Designing a minibinder against a putative oxidoreductase

This site asks one small protein to satisfy several kinds of chemistry at once: helices that mix greasy and charged side chains, strands with backbone groups available for hydrogen bonding, and polar loops. The target is a putative oxidoreductase from Pseudomonadota, possibly just one domain of it, and the binder has 68 residues. All structures and binding changes here are computed, and none has been checked by measurement.

Target sequence: MQETKTGGAVVNISSTSAVSGDGPAHYCASKAALMGLTRGMAKELAPQGIRVNTLVPGPTNTPMMQGIPQEWADAIIKGVPMGRMAEPDDIAKVAVFLASDDSGFVTGQNVAVNGGSAFL

Starting binder: SFLIFSPDLKIIRDALKDEDDKEIVKAIKKELAKALGNPEQRKKFPRVFAAFEDDDDDVEVEVFPASQ

Replacements are always in the binder, and each mutant is built on and compared with the running best, initially the starting design.

In the F2A+L3I+E31R mutant, the predicted hold on the target is about unchanged. Binder E31 sits in the first helix, uncomfortably near target D89. Arginine makes a salt bridge there but meets the like charge of target K93, perhaps trading one repulsion for another. At the binder's N terminus, A2 loosens the packing on target N12, while I3 gains a backbone hydrogen bond to target V11. The starting design stays.

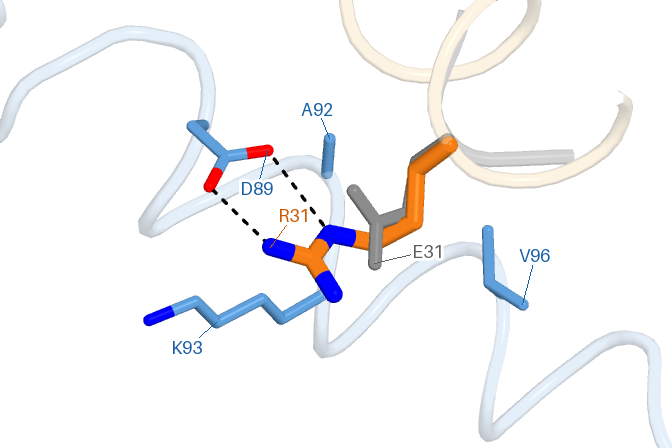
E31R is shown with target D89, A92, K93 and V96, with the old side chain gray, the new one orange and target residues blue, as in all close-ups. Here and below, any dashes link polar atoms that lie close in one sampled model; the discussion ignores those that don't recur across predictions.

For binding, L32F+K44V is predicted to be harmful, and it is dropped. Binder L32 had rested on target V96, and K44, in the second helix, had formed a salt bridge with target D102. Extra bulk or the missing charge could be responsible, but the mutant has no reliable pose to inspect.

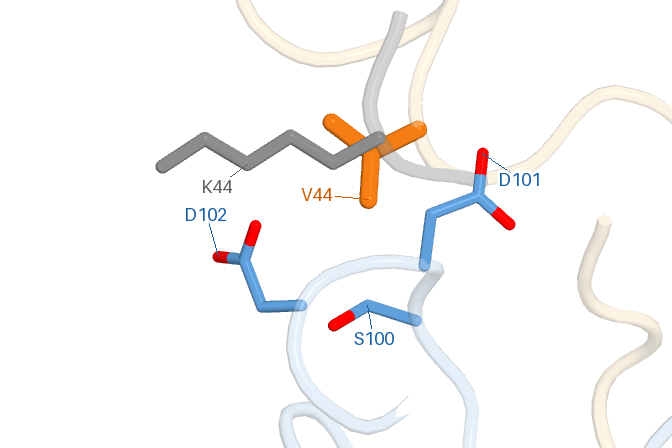
K44V is shown with target S100, D101 and D102.

With D18E+F49Y, the binder may well bind much as before, by prediction. The longer E18 still lies against target Y27 but loses its hydrogen bond. Binder F49, in the first strand, only grazed the target, and tyrosine makes no lasting contact, so little seems at stake there in this pose. Neither is kept.

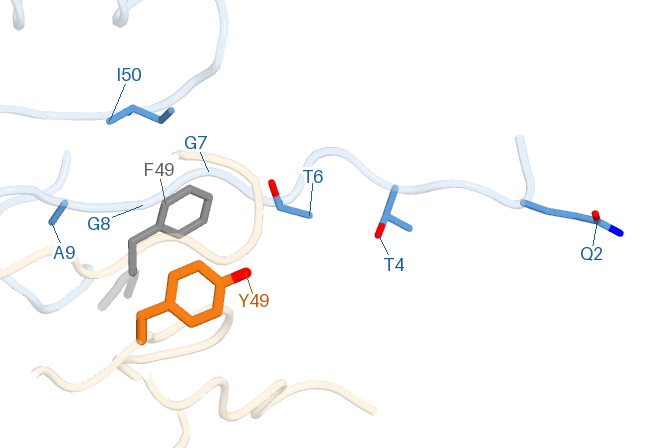
F49Y is shown with target residues including G7, G8, A9 and I50.

Here is the call for E31L+A50I: predicted binding is sharply up. Leucine keeps the packing on target A92, K93 and V96 without putting an acid beside D89. In the binder's first strand, I50 reaches target V11, which alanine did not, and the pose shifts. Added hydrophobic contact is a plausible reason, though the credit cannot be divided. This becomes the running best.

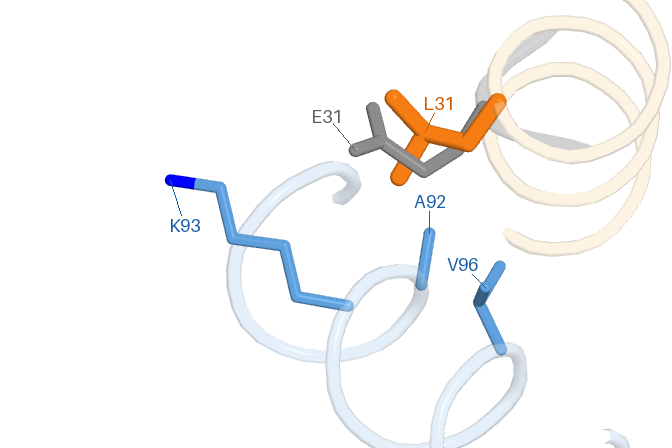
E31L is shown with target A92, K93 and V96.

In the D18G+R47P+E53M mutant, the modelled hold is stronger. Glycine gives up a hydrogen bond to target Y27 and a salt bridge to target K31. Proline keeps the binder loop's backbone bond to target A9, and M53 adds packing on target S30. The pose moves again, bringing binder R13 to target D22 and binder L16 to target M64, which may outweigh the losses. All three are carried forward.

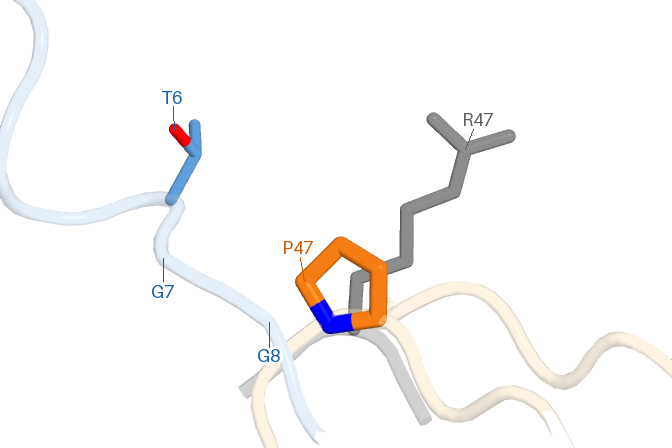
R47P is shown with target T6, G7 and G8.

L9F+V48A+F49Y is predicted to be very harmful and is discarded. Binder residue 9 leaves target W72, and the smaller A48 loses target A99. By now binder F49 pairs its backbone with target A9 and V11, and that pairing disappears as the pose shifts. F49Y was tolerated earlier, so either the changed setting or its companions may matter.

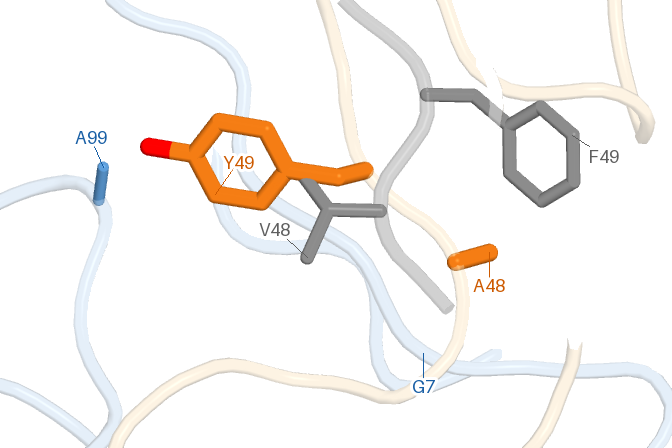
F49Y and V48A are shown with target G7 and A99, the old binder laid onto the new pose.

With E23Y+K44R, the binder is expected to bind about as before. Tyrosine lies on target T62 and P63 just as glutamate did, and arginine preserves the backbone bond to target D101 and the salt bridge to D102. With the same jobs being done, the running best stands.

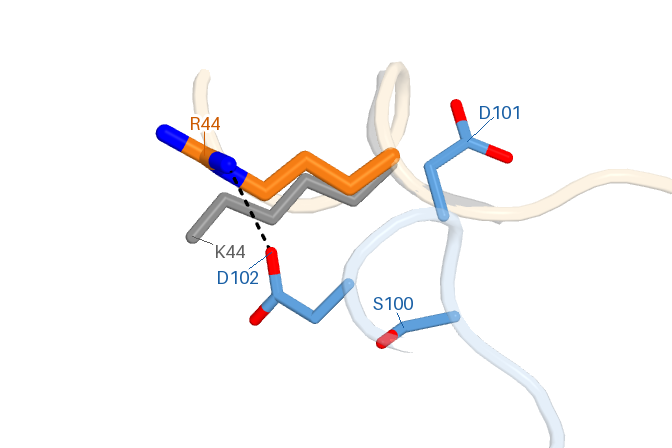
K44R is shown with target S100, D101 and D102.

The call for A27T+I28K+A51D is that predicted binding is far down, with no trustworthy pose. In the running best, which stays, binder A27 touches target P88, I28 covers target A92 and A95, and A51 pairs with target V11 and I13. Putting charges into such close, largely nonpolar contacts is probably costly.

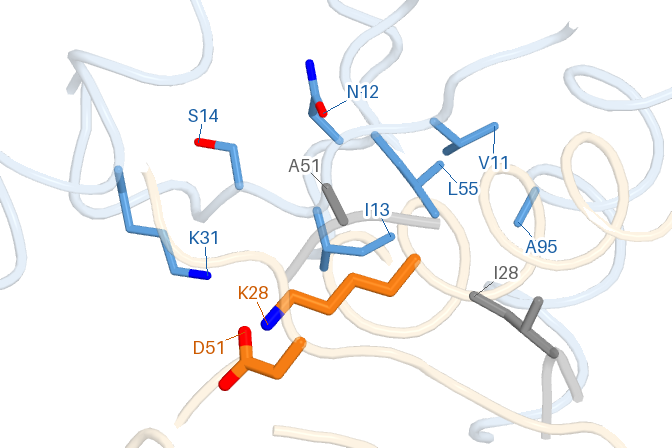
A51D and I28K are shown on the earlier design's pose, with target residues including V11, N12, I13 and A95.

In the L16N+E23K+D57E mutant, the computed hold is weaker. Binder L16 had packed on target M64 and M65, whereas polar asparagine ends up by target Y27. In the shifted pose, K23 moves from target T62 and P63 to P88, and the binder's R13 salt bridge breaks. A new hydrogen bond from E57 to target H26 apparently cannot compensate, and nothing is kept.

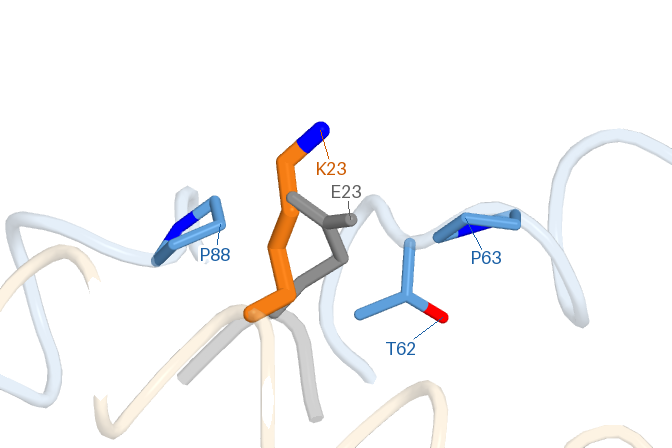
E23K is shown with target T62, P63 and P88.

For modelled binding, E19V+L32N is severely harmful, and it is set aside. Binder E19 had leaned on target M64, and L32 on target V96. Asparagine is a poor partner for valine, making it a reasonable suspect, but no dependable pose emerges to test that.

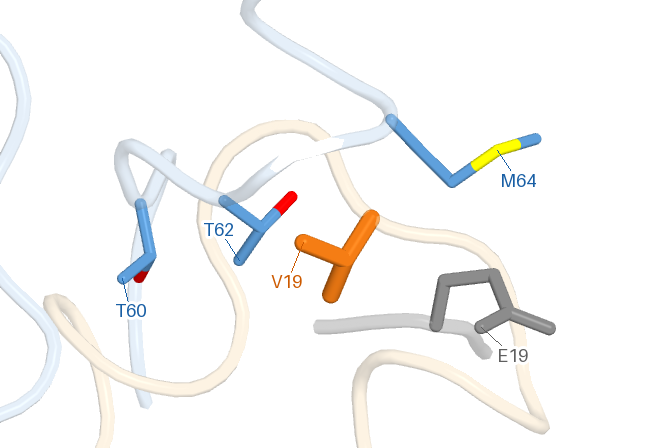
E19V is shown on the earlier design's pose, with target T60, T62 and M64.

With A27L+L32F+P46Q, the binder is predicted to bind far less avidly, again without a credible pose. Larger side chains face target P88 and V96, and the loop proline that touched target G8 is gone. Both mutants carrying F32 have fared poorly, which suggests crowding without proving it. The running best remains.

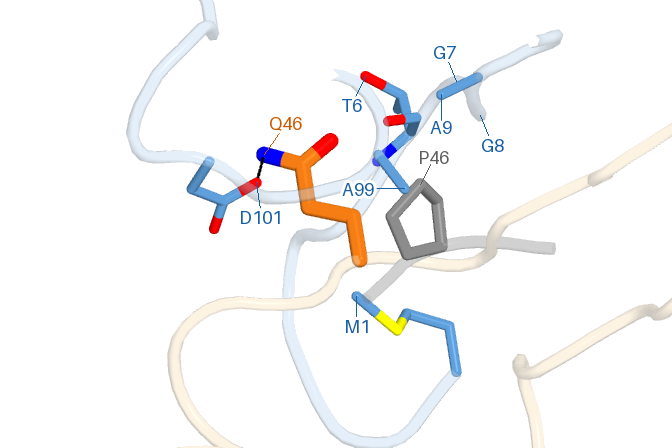
P46Q is shown with target residues including G8, A9, A99 and D101.

For K44R+D57Y, the computed call is flat. Arginine now forms salt bridges with target D101 as well as D102, and Y57, in the binder's second strand, packs on target H26 and Y27. The contacts do not explain why these additions bring no gain, and neither is adopted.

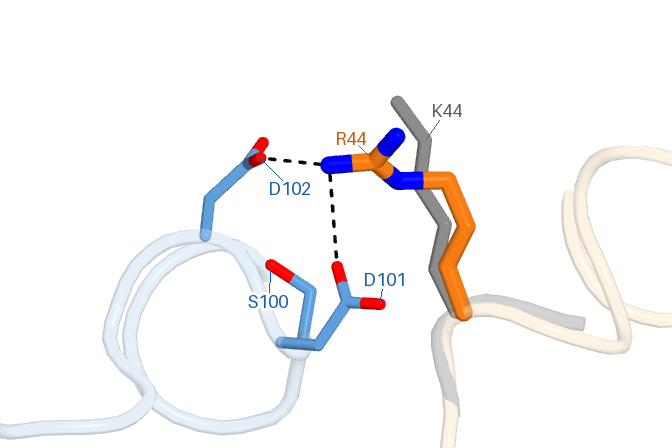
K44R is shown with target S100, D101 and D102.

In the E19R+F45L mutant, the predicted hold is much weaker. R19 still touches target M64, but L45 keeps only target A99 and S100, losing the V96 contact that the phenylalanine ring supplied. The salt bridge from binder R13 to target D22 also goes. Either loss could contribute, and the mutant is dropped.

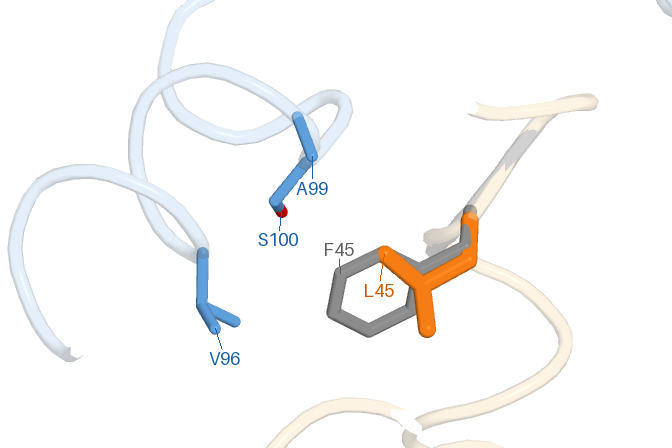
F45L is shown with target V96, A99 and S100.

L31M+L32M is predicted to be beneficial. Binder M31 retains target A92, K93 and V96 and extends to D89, while M32 stays on V96. Methionine is nonpolar like leucine but unbranched and flexible, so it may settle against this helix more readily than a rigid ring or a polar amide. The pair enters the running best.

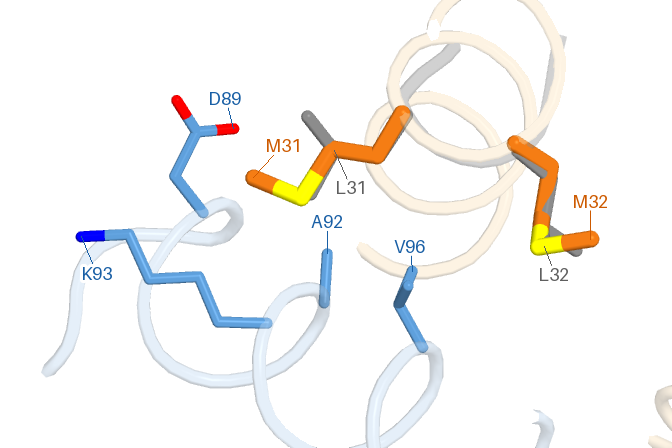
L31M and L32M are shown with target D89, A92, K93 and V96.

With D20S+I28T+F49T, the binder is expected to bind much less avidly. Serine loses the hydrogen bond from binder D20 to target T62, and T28 keeps target A95 but not A92. T49 preserves the strand pairing and the contact with target V10, so the helix replacements look the likelier cause. None is retained.

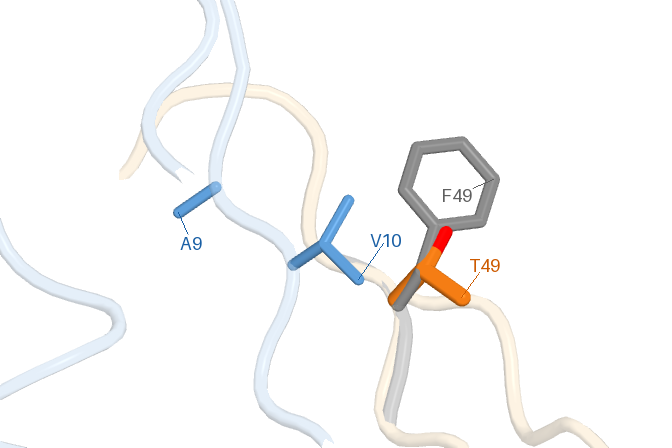
F49T is shown with target A9 and V10.

The call for E23Y+I28T is that modelled binding is steeply down. Y23 keeps target T62 and P63, while T28 again loses target A92, and the binder's K44 salt bridge disappears too. Since E23Y was tolerated earlier, suspicion falls on the smaller, more polar threonine. The running best is unchanged.

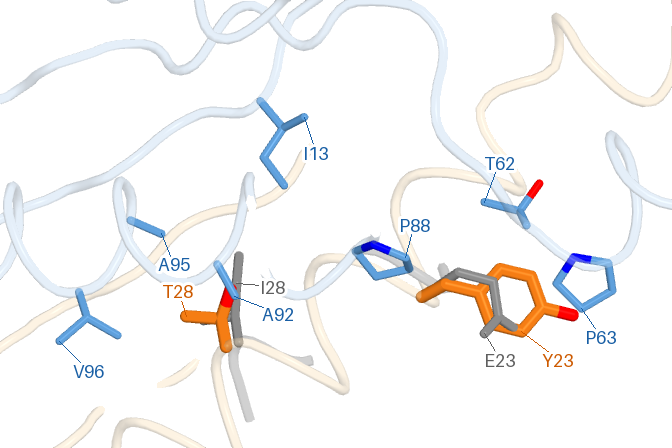
E23Y and I28T are shown with target residues including T62, P63, A92 and A95.

In the E23Y+V59Y mutant, the predicted hold is essentially unchanged, and it is not adopted. Y23 makes its familiar contacts, and Y59 reaches target L34 while binder P46 loses target K5. Seeing E23Y tolerated on this background strengthens the case against I28T.

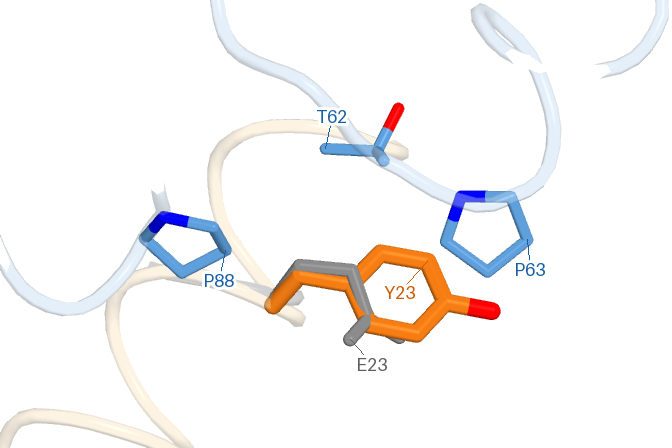
E23Y is shown with target T62, P63 and P88.

The overall best is the L31M+L32M mutant, which carries D18G+E31M+L32M+R47P+A50I+E53M relative to the start. It has a confidently modelled interface and is predicted to bind far better than the starting design.

Final binder: SFLIFSPDLKIIRDALKGEDDKEIVKAIKKMMAKALGNPEQRKKFPPVFIAFMDDDDDVEVEVFPASQ

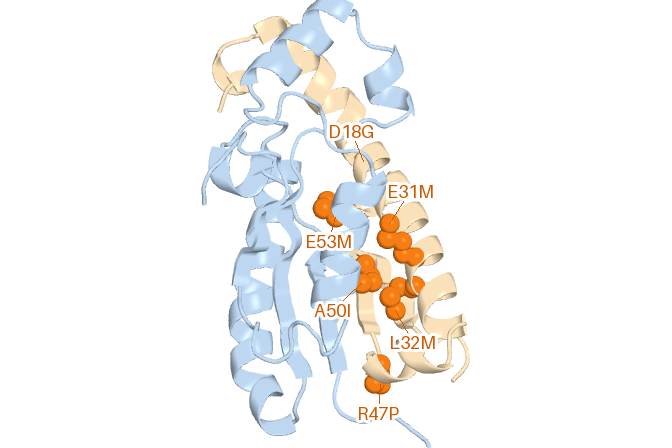
The final complex is shown with the target pale blue, the binder pale orange and side chains that differ from the start as orange spheres.

The predictions favor a binder that covers the target helix around A92, A95 and V96 with nonpolar side chains: isoleucine at binder position 28, methionine at 31 and 32, and phenylalanine at 45. They also favor a binder strand paired with target A9, V11 and I13, with isoleucine at 50, alanine at 51 and methionine at 53. The best design further keeps binder L16 on target M64 and M65, D20 bonded to target T62, and positive charges at binder 13 and 44 facing target D22 and D102.

Binder position 23 accepts glutamate or tyrosine, 44 accepts lysine or arginine, and added aromatics at 57 or 59 bring no predicted gain. The models argue against polar or charged residues at 28, phenylalanine or asparagine at 32, and enlarging A27 or shrinking F45 and V48. Those replacements all came with others, so the warnings are inferences, with the firmest one at position 28.